User: The target is a DUF177 domain-containing protein from Thermodesulfobacteriota: MKIILNNIPEEGLSLHFHRDGDWFRNLLPKREKHDFSLRNVDVSCTAKRIRENVLIDGNLETIVASNCCRCLEITQLPVKSTFRYTFAPAKDGDTEEEELAPEDLEYGYYHDDVIDLDTIIFEQIMLQIPMKALCTDTCKGLCPYCGNNLNMASCGCHADRINEKLAVLKNFKVSDNK

The starting design is a 70-residue minibinder: GNLEGLSKSEREELKLKRKIARKIIRLKINALRQAIRNVREGKVDASEEEKEFFIKKARIMIEFYEEQLQ

Structure prediction before any mutation:
Amino acid sequence: MKIILNNIPEEGLSLHFHRDGDWFRNLLPKREKHDFSLRNVDVSCTAKRIRENVLIDGNLETIVASNCCRCLEITQLPVKSTFRYTFAPAKDGDTEEEELAPEDLEYGYYHDDVIDLDTIIFEQIMLQIPMKALCTDTCKGLCPYCGNNLNMASCGCHADRINEKLAVLKNFKVSDNK
Amino acid sequence: GNLEGLSKSEREELKLKRKIARKIIRLKINALRQAIRNVREGKVDASEEEKEFFIKKARIMIEFYEEQLQ
Repeated sequence: MKIILNNIPEEGLSLHFHRDGDWFRNLLPKREKHDFSLRNVDVSCTAKRIRENVLIDGNLETIVASNCCRCLEITQLPVKSTFRYTFAPAKDGDTEEEELAPEDLEYGYYHDDVIDLDTIIFEQIMLQIPMKALCTDTCKGLCPYCGNNLNMASCGCHADRINEKLAVLKNFKVSDNK
Repeated sequence: GNLEGLSKSEREELKLKRKIARKIIRLKINALRQAIRNVREGKVDASEEEKEFFIKKARIMIEFYEEQLQ
């Protein structure tokens, strides 16, 4: 989604648009391994021109699909992001590091009277992807012996083996006698 | 003349626009690389898992920008 600055009305420009999971997948680099995917991305934003600067306020919503870190089931996590970007005109060869030193994704530069929102959306999605995905806060995980998902059923091997090992350890005397 | 093909000024304007666009992308890459260095040097109060996850995401973003330079 591109914004042409000369087409921004005095009262501002409102945009609502959607991107699918294939759009995001095609933007992901092929070299770096990733273990998540997205479904539809819904974006709402406004653009206002203030002198030479463009202020973009927006919201995005998506669903991140990832494996639960405890039971490995595919988990869908809703993600919401609000963002505010200020875009300033880039000058010929004068974009010095001191002038562009902000590491903040909320600053940008435009050239050719165009701002590409797809880059902003990708940046915001990447910021919001959670480190750990859980299917539920009370996820029981996998049995360490048989690998069964303990949220769906208990396995007899878990109960019998763990209790038996604990009982043996409790009855086992550390060598206090020769 | 000027109007029979790409004029000299049109070619120079296109080269300048491309130069500016590429410089902006390189600055984003450099900022991410510096952030990775800061995390590895212990300048951020975070667990080792949080550091590894941040570095993984930062590398994905760097590759995304590097592909735009191709």

Where do they meet?

Reply: The binder's first helix lies against the target's Y109, H111 and D112. Its second covers the target's P29, F122, E123, M126 and the loop from I129 to K132. All structures and binding effects here are computed, and none of these binders has been made or tested.

User: Round 1 is I to L at position 24, which touches the target's Y109. What happens?

Reply: Predicted binding is unchanged. Leucine reaches the target's G108 and Y109, so either hydrophobic shape seems to fit. The starting design remains the running best.

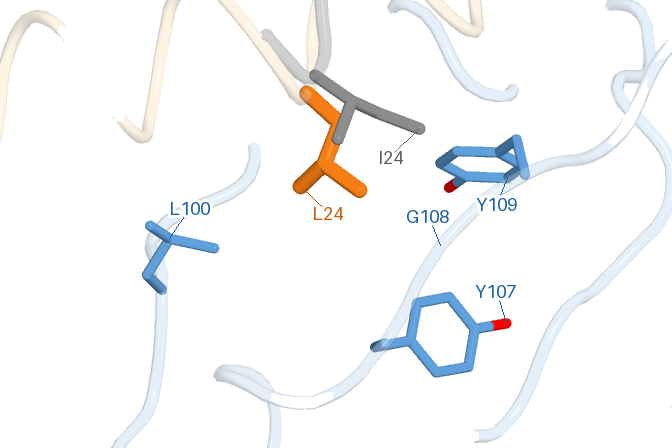
I to L at position 24 near the target's G108 and Y109, with the old side chain gray, the new orange and target residues blue. Only one of the repeated predictions is pictured each time, with dashes for its possible hydrogen bonds; a bond that most other predictions lack is treated as absent in the text.

User: Round 2 is I to T at position 20, which rests against the target's A90, K91 and D92.

Reply: The calculation has no preference, so isoleucine stays. Threonine touches only A90, suggesting that the other contacts add little.

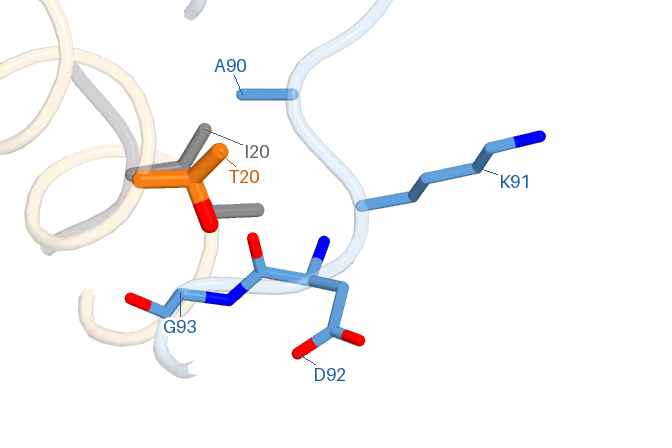
I to T at position 20 beside the target's A90, K91 and D92.

User: Round 3 pairs L to F at position 27 with F to Y at position 64. The leucine touches the target's L100, and the phenylalanine its L27, T119 and F122.

Reply: Predicted binding is improved, and both carry forward. The binder's F27 still meets L100, while Y64 lies against the target's L27, P29 and F122 and hydrogen-bonds to T119. The larger side chains may fit more snugly, but neither can be credited alone.

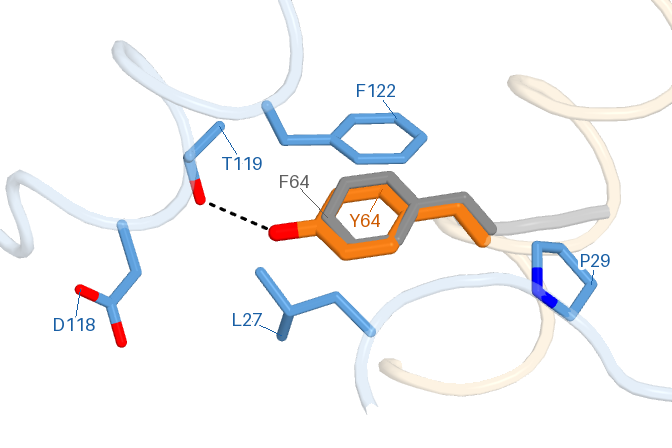
F to Y at position 64 among the target's L27, P29, T119 and F122.

User: What about round 4, Q to L at position 68, which grazes the target's T119?

Reply: Predicted binding holds level, and glutamine stays. Leucine also just brushes T119, probably too lightly to bury much hydrophobic surface.

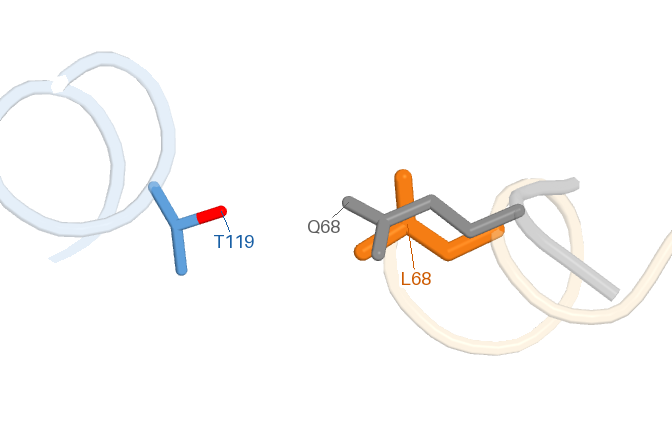
Q to L at position 68 near the target's T119.

User: Round 5 is A to V at position 31, which has no consistent contact with the target.

Reply: The replacement is predicted to be neutral and is dropped. Valine finds no lasting partner either.

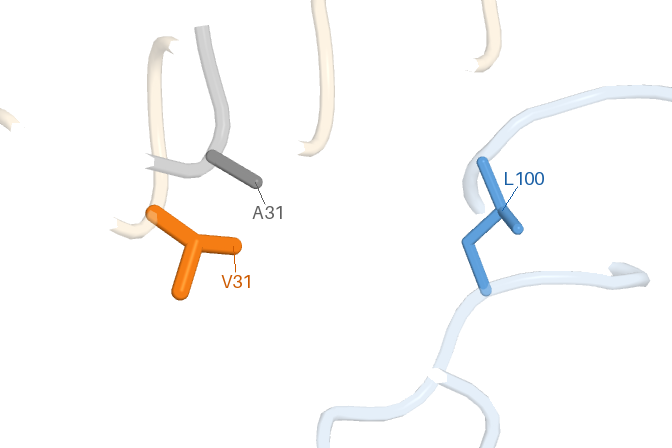
A to V at position 31, shown with the target's L100.

User: Round 6 combines K to G at position 56 and E to D at position 67. The lysine skims the target's K33 and D35, and the glutamate touches its P29.

Reply: Predicted binding is unchanged, and neither is kept. Both shorter residues fall out of regular contact, so these interactions appear dispensable here.

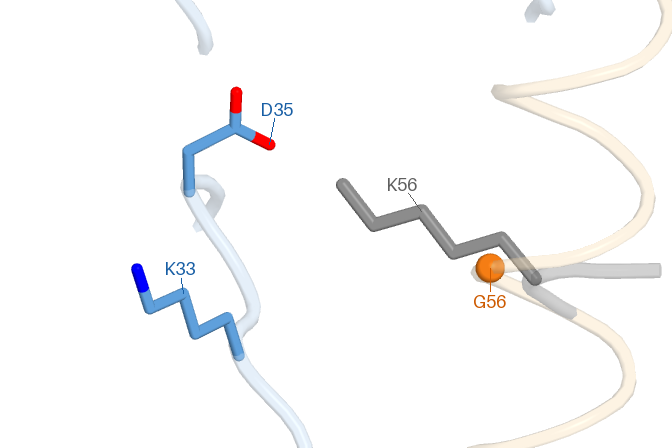
K to G at position 56 near the target's K33 and D35.

User: In round 7, how does A to H at position 21 fare? The alanine sits against the target's H111.

Reply: It is expected to help and joins the running best. Histidine keeps that contact and adds a hydrogen bond to H111. Contacts also shift along the binder's second helix, so the cause is uncertain.

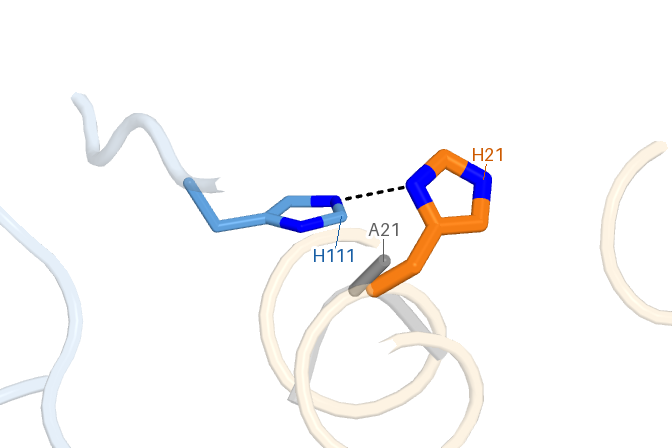
A to H at position 21 beside the target's H111.

User: Round 8 is K to E at position 17, which forms a salt bridge with the target's D112.

Reply: Predicted binding is reduced, so lysine stays. Glutamate puts a negative charge beside D112, likely turning attraction into repulsion.

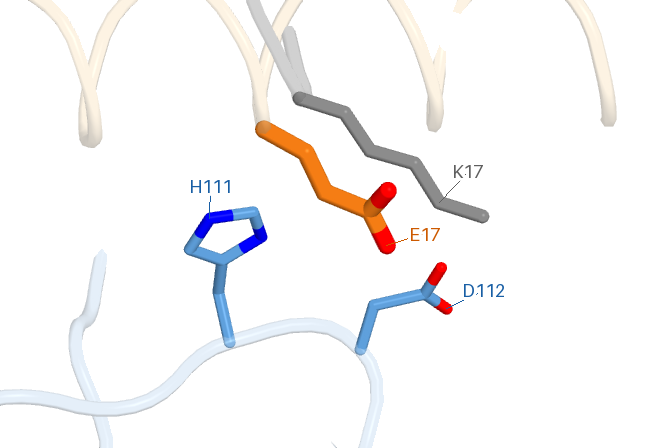
K to E at position 17 near the target's H111 and D112.

User: Round 9 is I to F at position 60, nestled against the target's P29 and M126.

Reply: The calculation strongly disfavors it, and isoleucine stays. No reliable bound arrangement emerges, so the new contacts are unknown. The ring may be too bulky for this space.

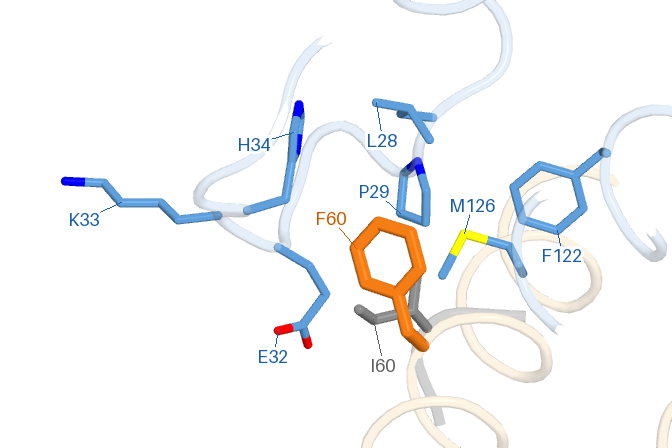
I to F at position 60 among the target's P29, E32, F122 and M126.

User: Round 10 is F to D at position 53, which lies across the target's I129, P130 and M131.

Reply: Predicted binding is greatly improved, and aspartate carries forward. It touches M131 and hydrogen-bonds to its backbone. The binder's F54 now meets the target's L105 and L127, and the binder's K56 reaches M131. A small acceptor may satisfy an exposed backbone NH while letting the helix settle differently.

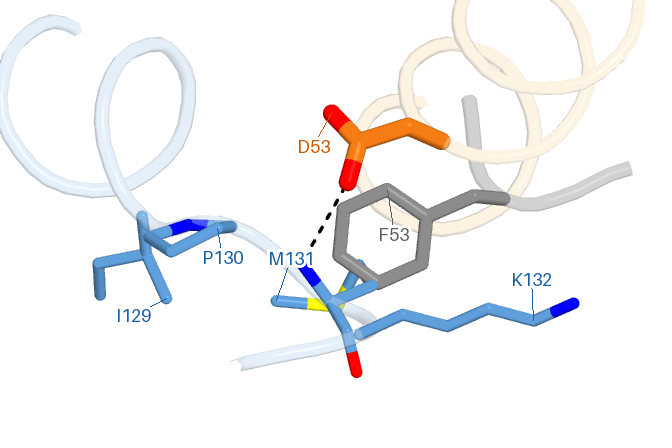
F to D at position 53 beside the target's I129, P130, M131 and K132.

User: Round 11 makes I to V at position 20 and F to I at position 54. The isoleucine now touches the target's D92 and H111, and the phenylalanine its L105 and L127.

Reply: Together they are expected to hurt, and both are dropped. V20 keeps only H111, and I54 no longer holds against the target. Lost hydrophobic contact at 54 is a plausible cause, since position 20 tolerates threonine in round 2, but the pair leaves this unresolved.

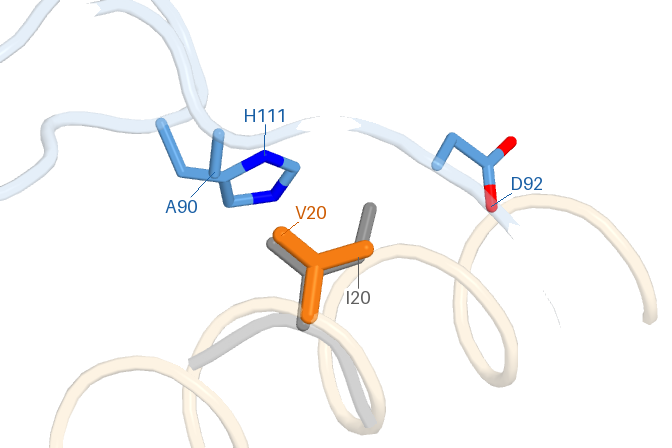
I to V at position 20 near the target's A90, D92 and H111.

User: Round 12 is D to N at position 53 with Y to N at position 64. The aspartate bonds to the target's M131 backbone, while the tyrosine touches its L27 and F122 and bonds to T119.

Reply: Predicted binding is sharply reduced, so the running best stands. N53 touches M131 without the hydrogen bond. N64 touches F122 and bonds to the target's L27 backbone, but loses T119. Losing the charged acceptor, the aromatic ring or both could be responsible.

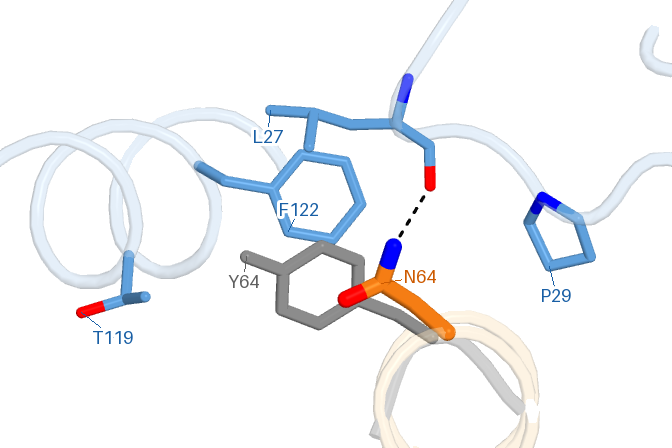
Y to N at position 64 among the target's L27, P29, T119 and F122.

User: Round 13 is Y to F at position 64 alone, starting from the same contacts with the target's L27, F122 and T119.

Reply: Predicted binding is unchanged, and tyrosine stays. Phenylalanine keeps L27 and F122 without the T119 bond, so the ring seems to matter more than the hydroxyl. That hints at a role for the binder's F27 in round 3, though the design differs by now.

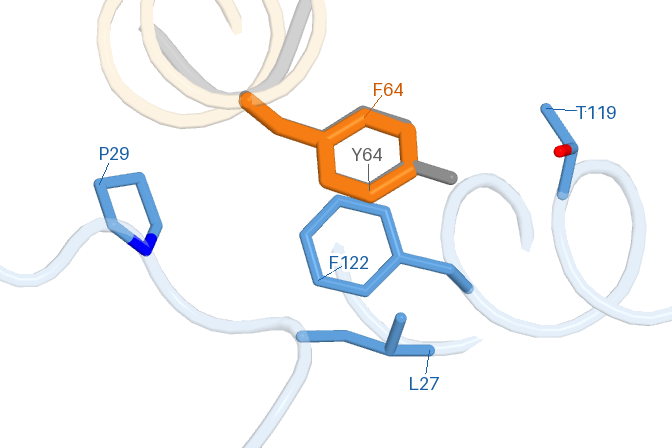
Y to F at position 64 with the target's L27, P29, T119 and F122.

User: Round 14 is L to Y at position 32, which touches the target's L105.

Reply: The calculation favors it, and it enters the running best. Tyrosine keeps L105 and also reaches the target's E123, forming a hydrogen bond. A ring tipped with a hydroxyl probably suits these adjacent hydrophobic and acidic partners.

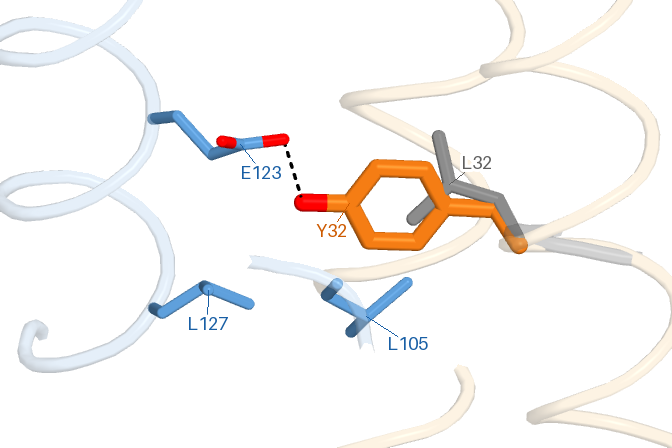
L to Y at position 32 near the target's L105, E123 and L127.

User: Round 15 is H to Q at position 21, which rests against the target's H111.

Reply: Predicted binding is about the same, and histidine stays. Glutamine makes no persistent target contact, so touching H111 does not readily explain the gain in round 7.

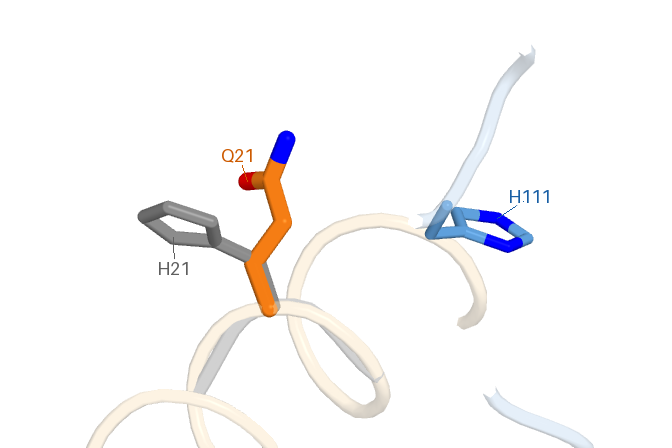
H to Q at position 21 beside the target's H111.

User: Round 16 is L to M at position 16, currently without a stable target contact.

Reply: It is expected to make no difference and is not kept. Methionine only grazes the target's D92, likely too little to matter.

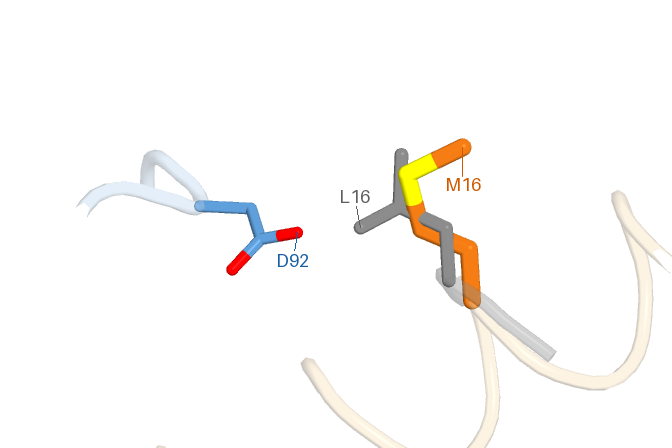
L to M at position 16 near the target's D92.

User: Which design is best overall?

Reply: The one from round 14, carrying H21, F27, Y32, D53 and Y64. Its predicted binding is greatly improved over the start, and its modelled interface is confident.

Its sequence is: GNLEGLSKSEREELKLKRKIHRKIIRFKINAYRQAIRNVREGKVDASEEEKEDFIKKARIMIEYYEEQLQ

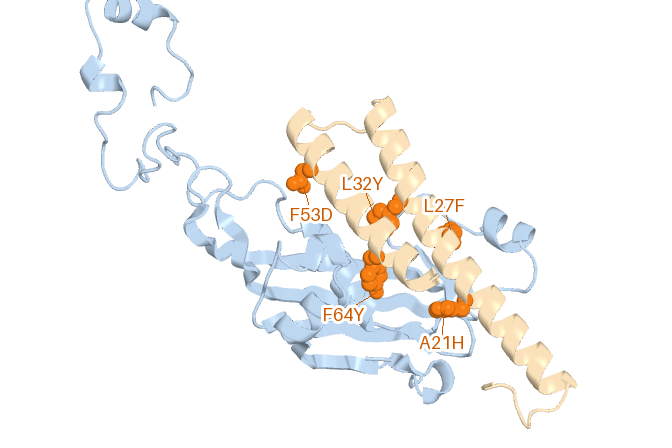
The final complex, with the target pale blue, the binder pale orange and side chains that differ from the start as orange spheres.

User: What does this target want from a binder?

Reply: On the first helix, the predictions favor a positive charge at 17 facing the target's D112, and tyrosine at 32 spanning its L105 and E123. Hydrophobic side chains at 24 and 27 cover the target's Y109. Histidine at 21 is favored over alanine, though glutamine serves as well.

On the second helix, they favor aspartate at 53 for the target's M131 backbone, isoleucine at 60 against its P29 and M126, and probably aromatic rings at 54 and 64. The binder's K28, K57, M61 and Y65 also line the modelled interface, but are never varied. The replacements at fringe positions 16, 31 and 68 offer no predicted gain.

The calculation disfavors a negative charge at 17, phenylalanine at 60, valine at 20 combined with isoleucine at 54, and asparagine at both 53 and 64.